The target is a WXG100 family protein from Glycomyces, one of a group of small helical proteins associated with type VII secretion. Its site runs along two helices, where a patch of nonpolar side chains is bordered by glutamates and neutral polar residues.

Target sequence: MASTAEIKAQIQSAIEQVNEAAASLGNAQSQTDTAIGTGAGATQETSSSLPGEALGQWQQAKERLEEALNLYQAGAETFEQYINTI

Starting minibinder, 92 residues: MSERLRREVEELIKLAEEAAEVGKRSGYEPLKFVARNWKNALKWMLEEGDEEGARRLARSALRALDAFSQGPHPEAEEILRRLYEEAKRVLS

In silico complex, binder last:
Amino acid sequence: MASTAEIKAQIQSAIEQVNEAAASLGNAQSQTDTAIGTGAGATQETSSSLPGEALGQWQQAKERLEEALNLYQAGAETFEQYINTI
Amino acid sequence: MSERLRREVEELIKLAEEAAEVGKRSGYEPLKFVARNWKNALKWMLEEGDEEGARRLARSALRALDAFSQGPHPEAEEILRRLYEEAKRVLS
């Protein structure tokens, strides 16, 4: 039977793992911004609609990364709240 | 926890607080919330005298900082460098 101290330590370990994931998501957001800028710069004079479609898809990817980051933060805060109740 | 380790953990807490503010001011949300979590966890380790917890957290922070260093955030560059050096001192 795990002690309260053991439970708190395991939860803190999980929050640390989420922190590492969140840092990787931040890097992915930055690389996506760079890629969008490069792609937009390369296709300024096209009459094709395909570059705009691709860039739009990458903008959607950024939005999904932002949503994931918000959930990571919310989950960590909720676990911190739980730790304070036990 | 030894006096030396306690002092290094206290310094890392100060840097984490500064990094969270940099993230907030610059709009770099991942840095803001990751650094806030570092601050909270390190304060808990300090209160408990948890030496192994502080070292585990420092190792985790180094991995996260390697991920941050791959992105172009000039406003955060100095605080990220200081965090990296201090996390290594916690482990030394």

On the binder's second helix, P30 and F33 cover the patch around target A22 and L69, N37 hydrogen-bonds to target N19, and R36 pairs with target E77. On the third, R56 and R63 form salt bridges with target E16 and E20, and the loop that follows reaches target N27 and S30.

All structures and shifts in binding described here come from prediction, not measurement. Each step alters the best design so far, called the baseline.

## Step 1: F33I and L57Y

With F33I and L57Y together, predicted binding is weaker. Isoleucine keeps the phenylalanine's contacts with target L69 and Q73 but loses A22 and Y72, while position 57, on the third helix, rests against target E16 as before. Either the lost ring or the bulkier tyrosine could be responsible.

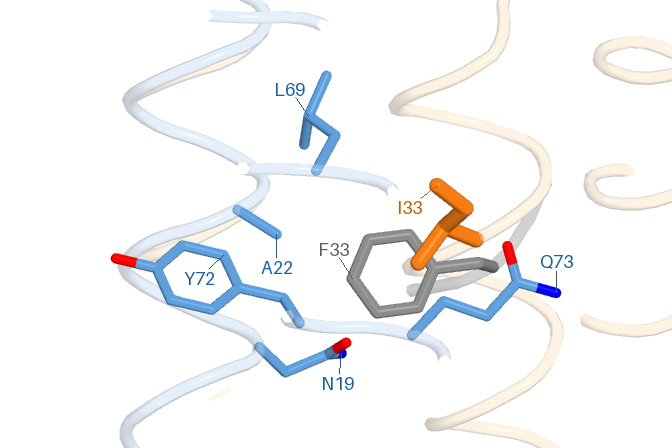
F33I near target A22, L69, Y72 and Q73, with the old side chain in gray, the new one in orange and target residues in blue. These views use one predicted model apiece and draw its polar contacts as dashes; the text goes by what most predictions agree on, which may be fewer bonds.

## Step 2: F33V

F33V alone leaves predicted binding about the same and is not kept. Valine also gives up target A22 and Y72. Binder V34 gains contact with target A23, and the G71 backbone loses its hydrogen bond to target N27. The ring appears dispensable, which casts some suspicion on L57Y in the previous step.

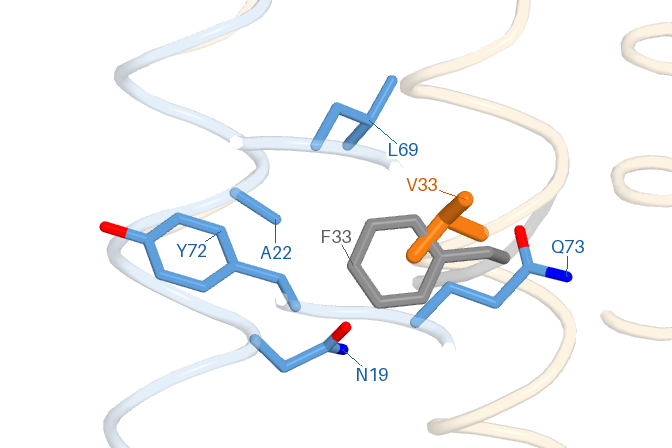
F33V beside target A22, L69, Y72 and Q73.

## Step 3: E29Y and F68V

The pair E29Y and F68V underperforms in silico. Position 29, on the second helix, only grazes target L69 with either residue, and position 68, on the third, stays against target A23. Binder V34 gains contact with A23, but R63 loses its packing against target E20 and G71 its bond to target N27. The smaller valine may support this region less well, though its effect is not isolated.

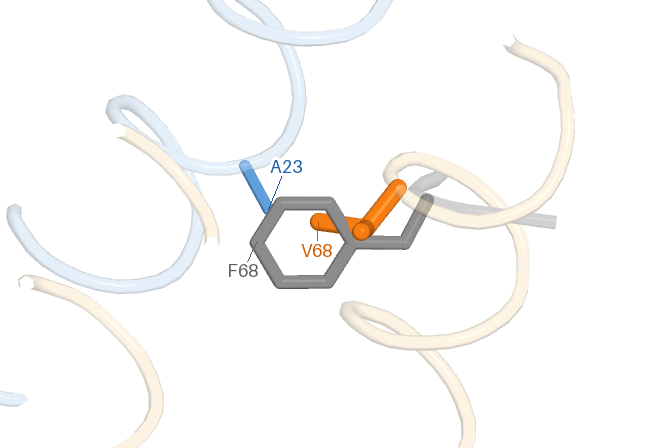
F68V next to target A23.

## Step 4: Y28R

Y28R, in the loop before the second helix, makes no appreciable difference to predicted binding. Tyrosine brushes target G26 and N27, and arginine merely brushes S30, so the new charge finds no firm partner. Binder F33 adds contact with target A76, but the baseline stands.

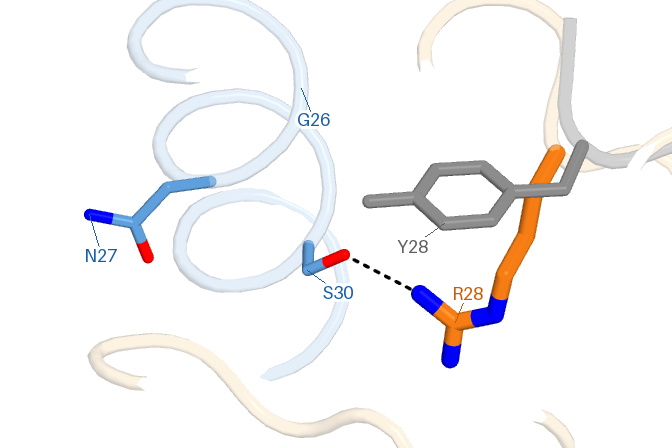
Y28R with target G26, N27 and S30.

## Step 5: A41M

A41M, on the second helix, is about level with the baseline in silico and is set aside. Alanine scarcely reaches target Q12, whereas methionine lies against Q12, I15 and E16. Covering this partly polar surface may repay little more than the cost of ordering a flexible side chain.

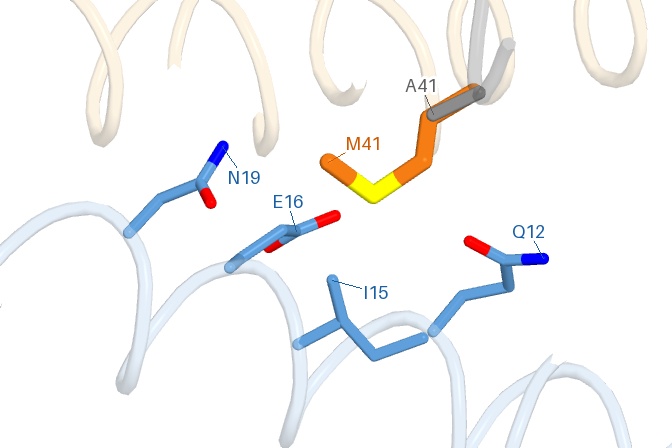
A41M near target Q12, I15 and E16.

## Step 6: L57G and F68H

Combining L57G and F68H is predicted to weaken binding greatly. In the baseline, these third-helix residues lie against target E16 and A23 respectively, but the variant cannot be placed reliably on the target. Glycine tends to destabilize helices and histidine is more polar than phenylalanine, so either could contribute.

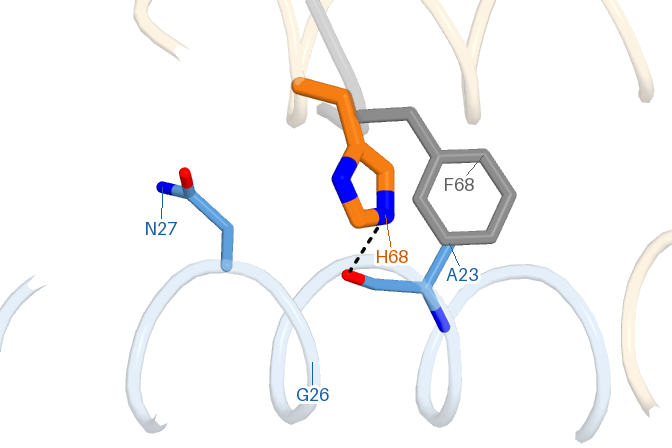
F68H with target A23, G26 and N27.

## Step 7: F33L

Predicted binding is essentially unchanged by F33L. Leucine retains only target Q73, letting go of A22, L69 and Y72. As with valine, a smaller nonpolar side chain seems sufficient, so a broad footprint need not mark an essential residue. The baseline keeps F33.

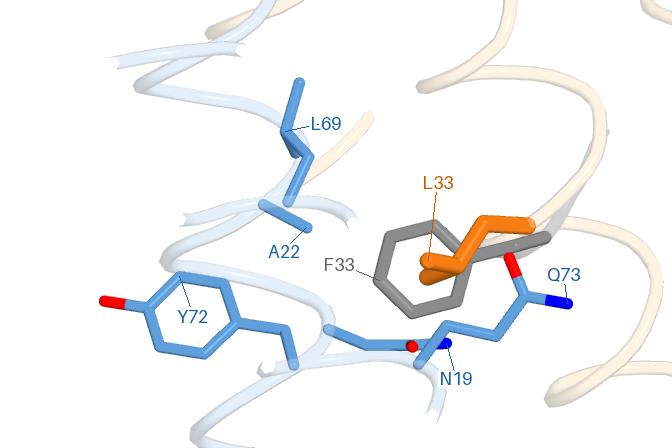
F33L beside target A22, L69, Y72 and Q73.

## Step 8: R36E and F68Y

With R36E and F68Y, predicted binding is far weaker. No dependable arrangement of the complex emerges, so only the old contacts offer clues. Glutamate replaces the arginine paired with target E77, plausibly turning attraction into repulsion, and tyrosine adds a hydroxyl to the ring that meets nonpolar target A23. Their effects cannot be separated.

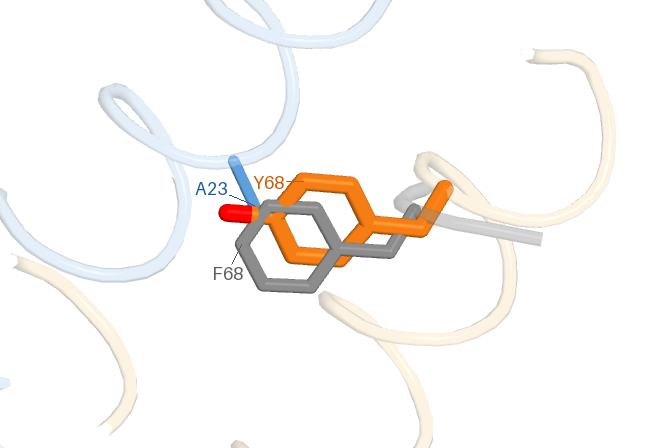
F68Y next to target A23.

## Step 9: A67L and G71N

The design carrying A67L and G71N outperforms the baseline in silico and replaces it. On the third helix, leucine keeps alanine's contact with target A23 and extends to E20. In the following loop, asparagine preserves the backbone hydrogen bond to target N27, adds one to S30, and lies against N27 and Q31.

Elsewhere, binder Y28, F33 and S60 gain packing against target G26, A76 and E16 respectively, while V34 loses its backbone bond to target N19. Fuller coverage near A23 and a polar residue facing a polar surface are both plausible sources of the gain.

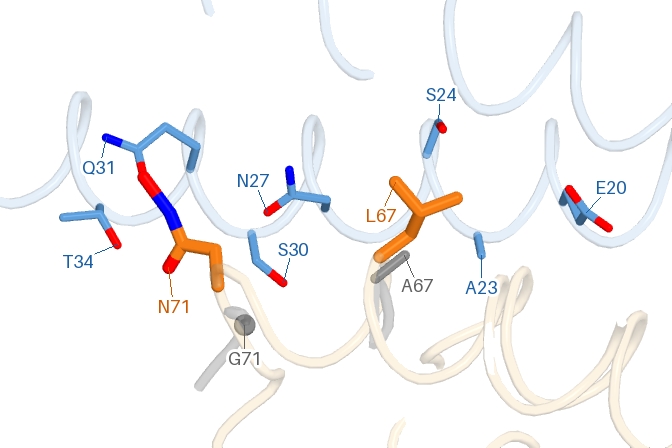
G71N and A67L with target E20, A23, N27, S30 and Q31.

## Step 10: E29G and V34I

E29G with V34I, both on the second helix, underperforms by a wide margin in silico. Glycine loses the faint touch on target L69, while isoleucine reaches target A22 and A23 as well as valine's partner N19. Binder Y28 and L67 lose packing against target G26 and E20. Glycine may loosen the helix, or the extra bulk at 34 may wedge the surfaces apart.

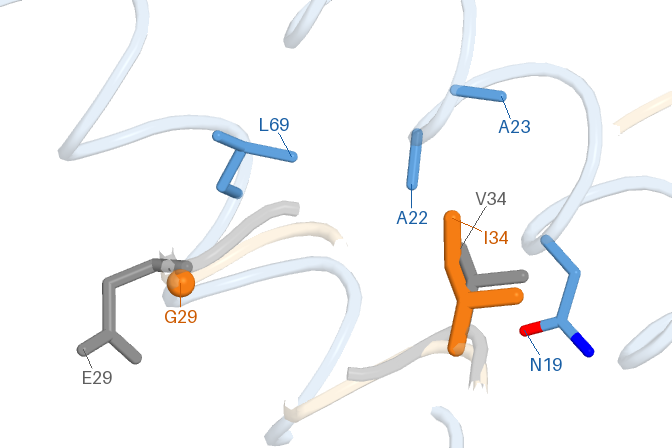
V34I and E29G with target N19, A22, A23 and L69.

## Step 11: A64T

A64T, on the third helix, is predicted to strengthen binding and is carried forward. Alanine meets only target E20, whereas threonine spans N19 and E20, and the binder's L67 backbone gains a hydrogen bond to target N27. In exchange, binder N37 loses packing against N19, R63 loses packing against E20, and S60 loses its bond to E20. The gain belongs to this single change, perhaps because a small, partly polar side chain fits snugly against these polar neighbors.

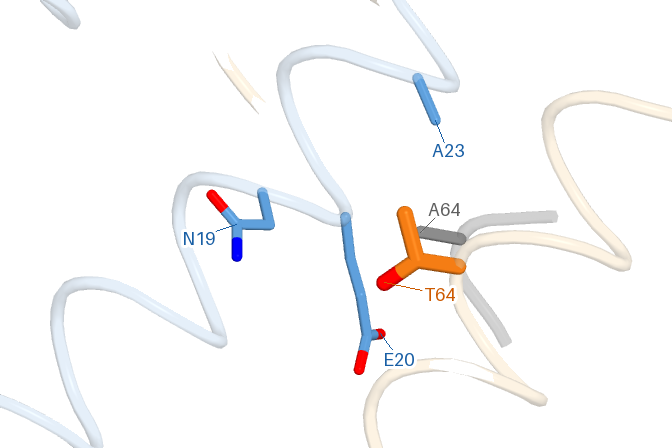
A64T near target N19, E20 and A23.

## Step 12: E17K and L31F

Predicted binding is stronger with E17K and L31F, and both enter the baseline. Neither position, on the first and second helices respectively, makes lasting contact with the target before or after. Binder N71 gains a hydrogen bond to target N27 and packing against S30, but the contacts do not reveal how this comes about. Altered packing within the binder, or a charge better suited to the acidic target, may be involved.

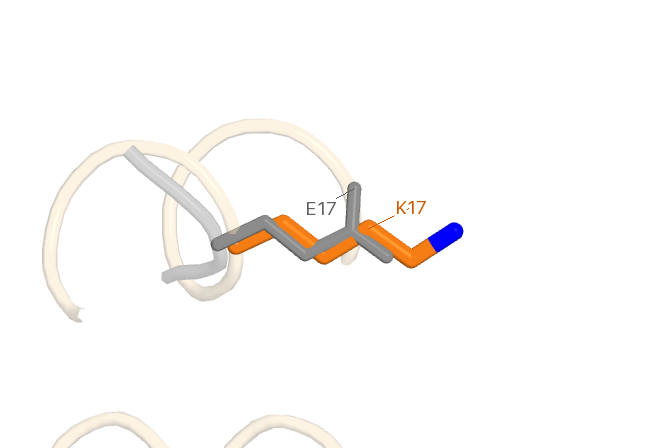
E17K, with no target residue close enough to be drawn.

## Step 13: S60D and L67M

S60D and L67M, both on the third helix, are together predicted to weaken binding. Aspartate stays against target E16, as serine does. Methionine keeps leucine's contacts and adds target S24, and binder W38 gains a hydrogen bond to E16. A negative charge beside the target's glutamates may outweigh these additions, although the more flexible methionine could also carry a cost.

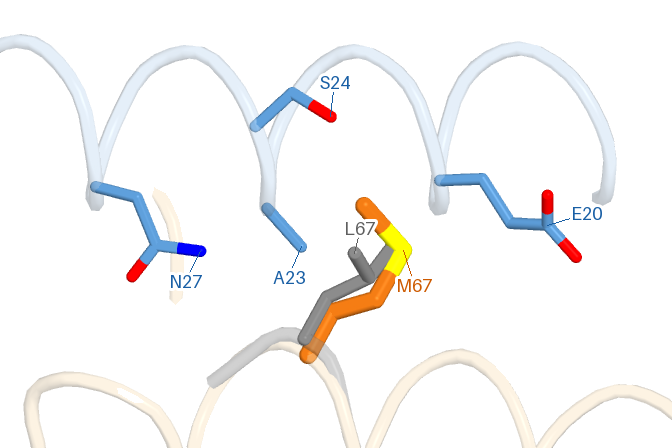
L67M with target E20, A23, S24 and N27.

## Step 14: S60K and R63F

The combination of S60K and R63F underperforms in silico. Position 60 trades packing against target E16 for a salt bridge with E20, while position 63 gives up its own bridge and simply rests against E20. Binder T64 loses its contacts with target N19 and E20. The relocated charge pair apparently fails to compensate for what is disturbed around it.

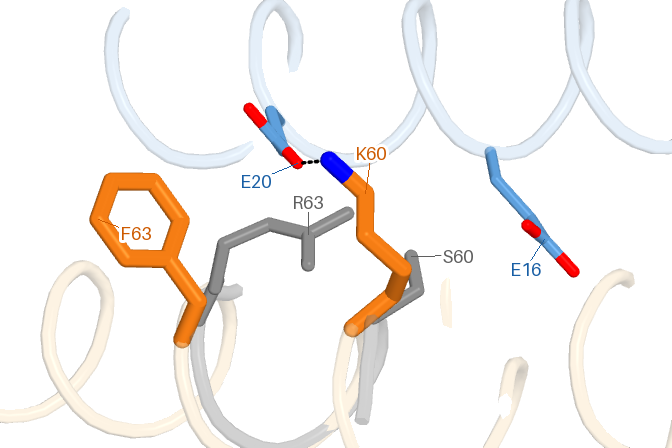
S60K and R63F beside target E16 and E20.

## Step 15: T64F

T64F makes predicted binding much weaker. Threonine sits against target N19 and E20, but phenylalanine leaves both and only skims A23. Binder R63 regains packing against E20, while S60 loses it at target E16. Since alanine is tolerated and threonine favored, the ring is probably too large for this space.

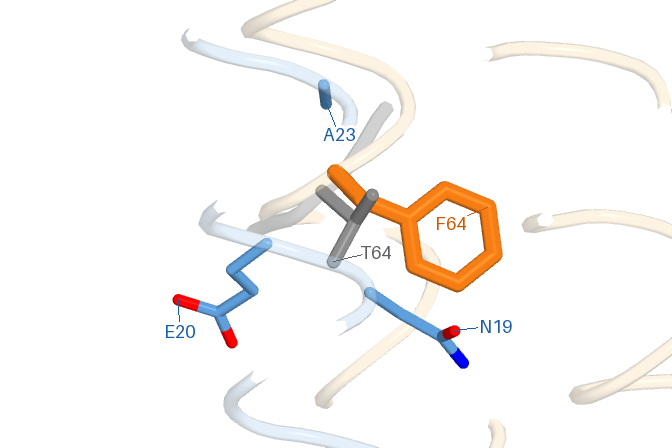
T64F near target N19, E20 and A23.

## Step 16: R36K and F68H

Together, R36K and F68H underperform severely in silico. Arginine, which in this baseline pairs with target E80, gives way to a lysine paired with E77, and histidine still meets target A23. Binder F33, however, loses target L69, and T64 loses target N19 and E20. Histidine's recurrence in a large predicted loss suggests that 68 needs a nonpolar ring, but no step tests it alone.

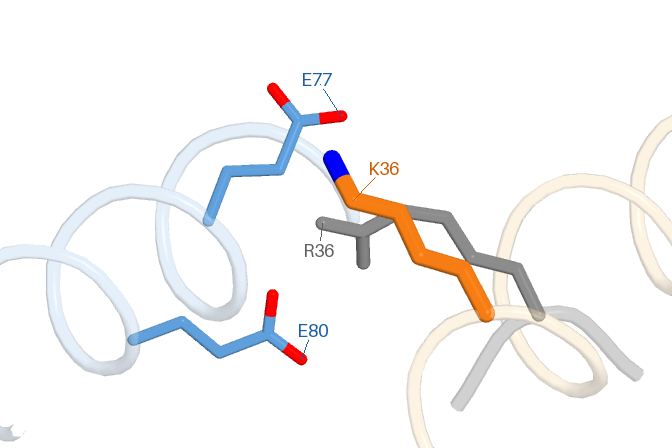
R36K with target E77 and E80.

## The resulting design

The best design is the baseline from step 12, carrying E17K, L31F, A64T, A67L and G71N. Its predicted binding is far stronger than that of the start, and its interface is modelled with confidence.

Final sequence: MSERLRREVEELIKLAKEAAEVGKRSGYEPFKFVARNWKNALKWMLEEGDEEGARRLARSALRTLDLFSQNPHPEAEEILRRLYEEAKRVLS

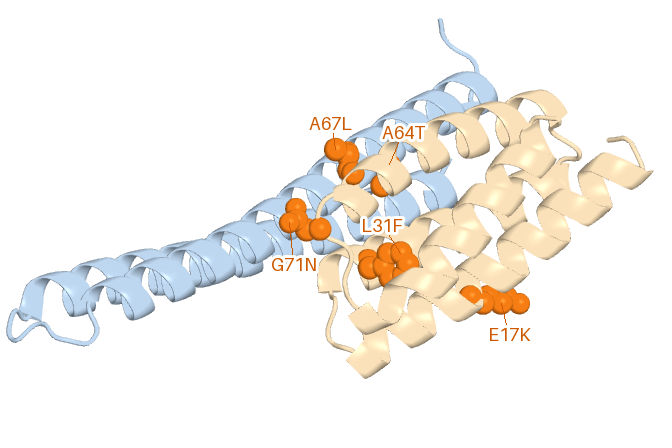
The whole final complex, with the target in pale blue, the binder in pale orange and side chains that differ from the start as orange spheres.

## What the predictions favor

The predictions favor a close fit around target N19, E20 and A23, with threonine at binder position 64, leucine at 67, phenylalanine at 68 and valine at 34. Beyond them, binder Q70 and N71 offer hydrogen bonds to target N27. Of these positions, only 64 is varied alone. L67 and N71 are supported as a pair, as are K17 and F31 away from the interface.

Binder P30 and F33 cover the nonpolar patch around target L69, and valine or leucine serves about as well at 33. The target's acidic E16, E20 and E77 or E80 are met by positive charges, supplied by binder R56, R63 and R36 respectively.

The clearest thing to avoid is a bulky ring at binder position 64. With less certainty, because the changes come in pairs, the predictions also disfavor acidic residues at 36 or 60, glycine at helical positions 29 or 57, and replacing R63 or F68. Added contact alone, as with methionine at 41, does not ensure stronger predicted binding.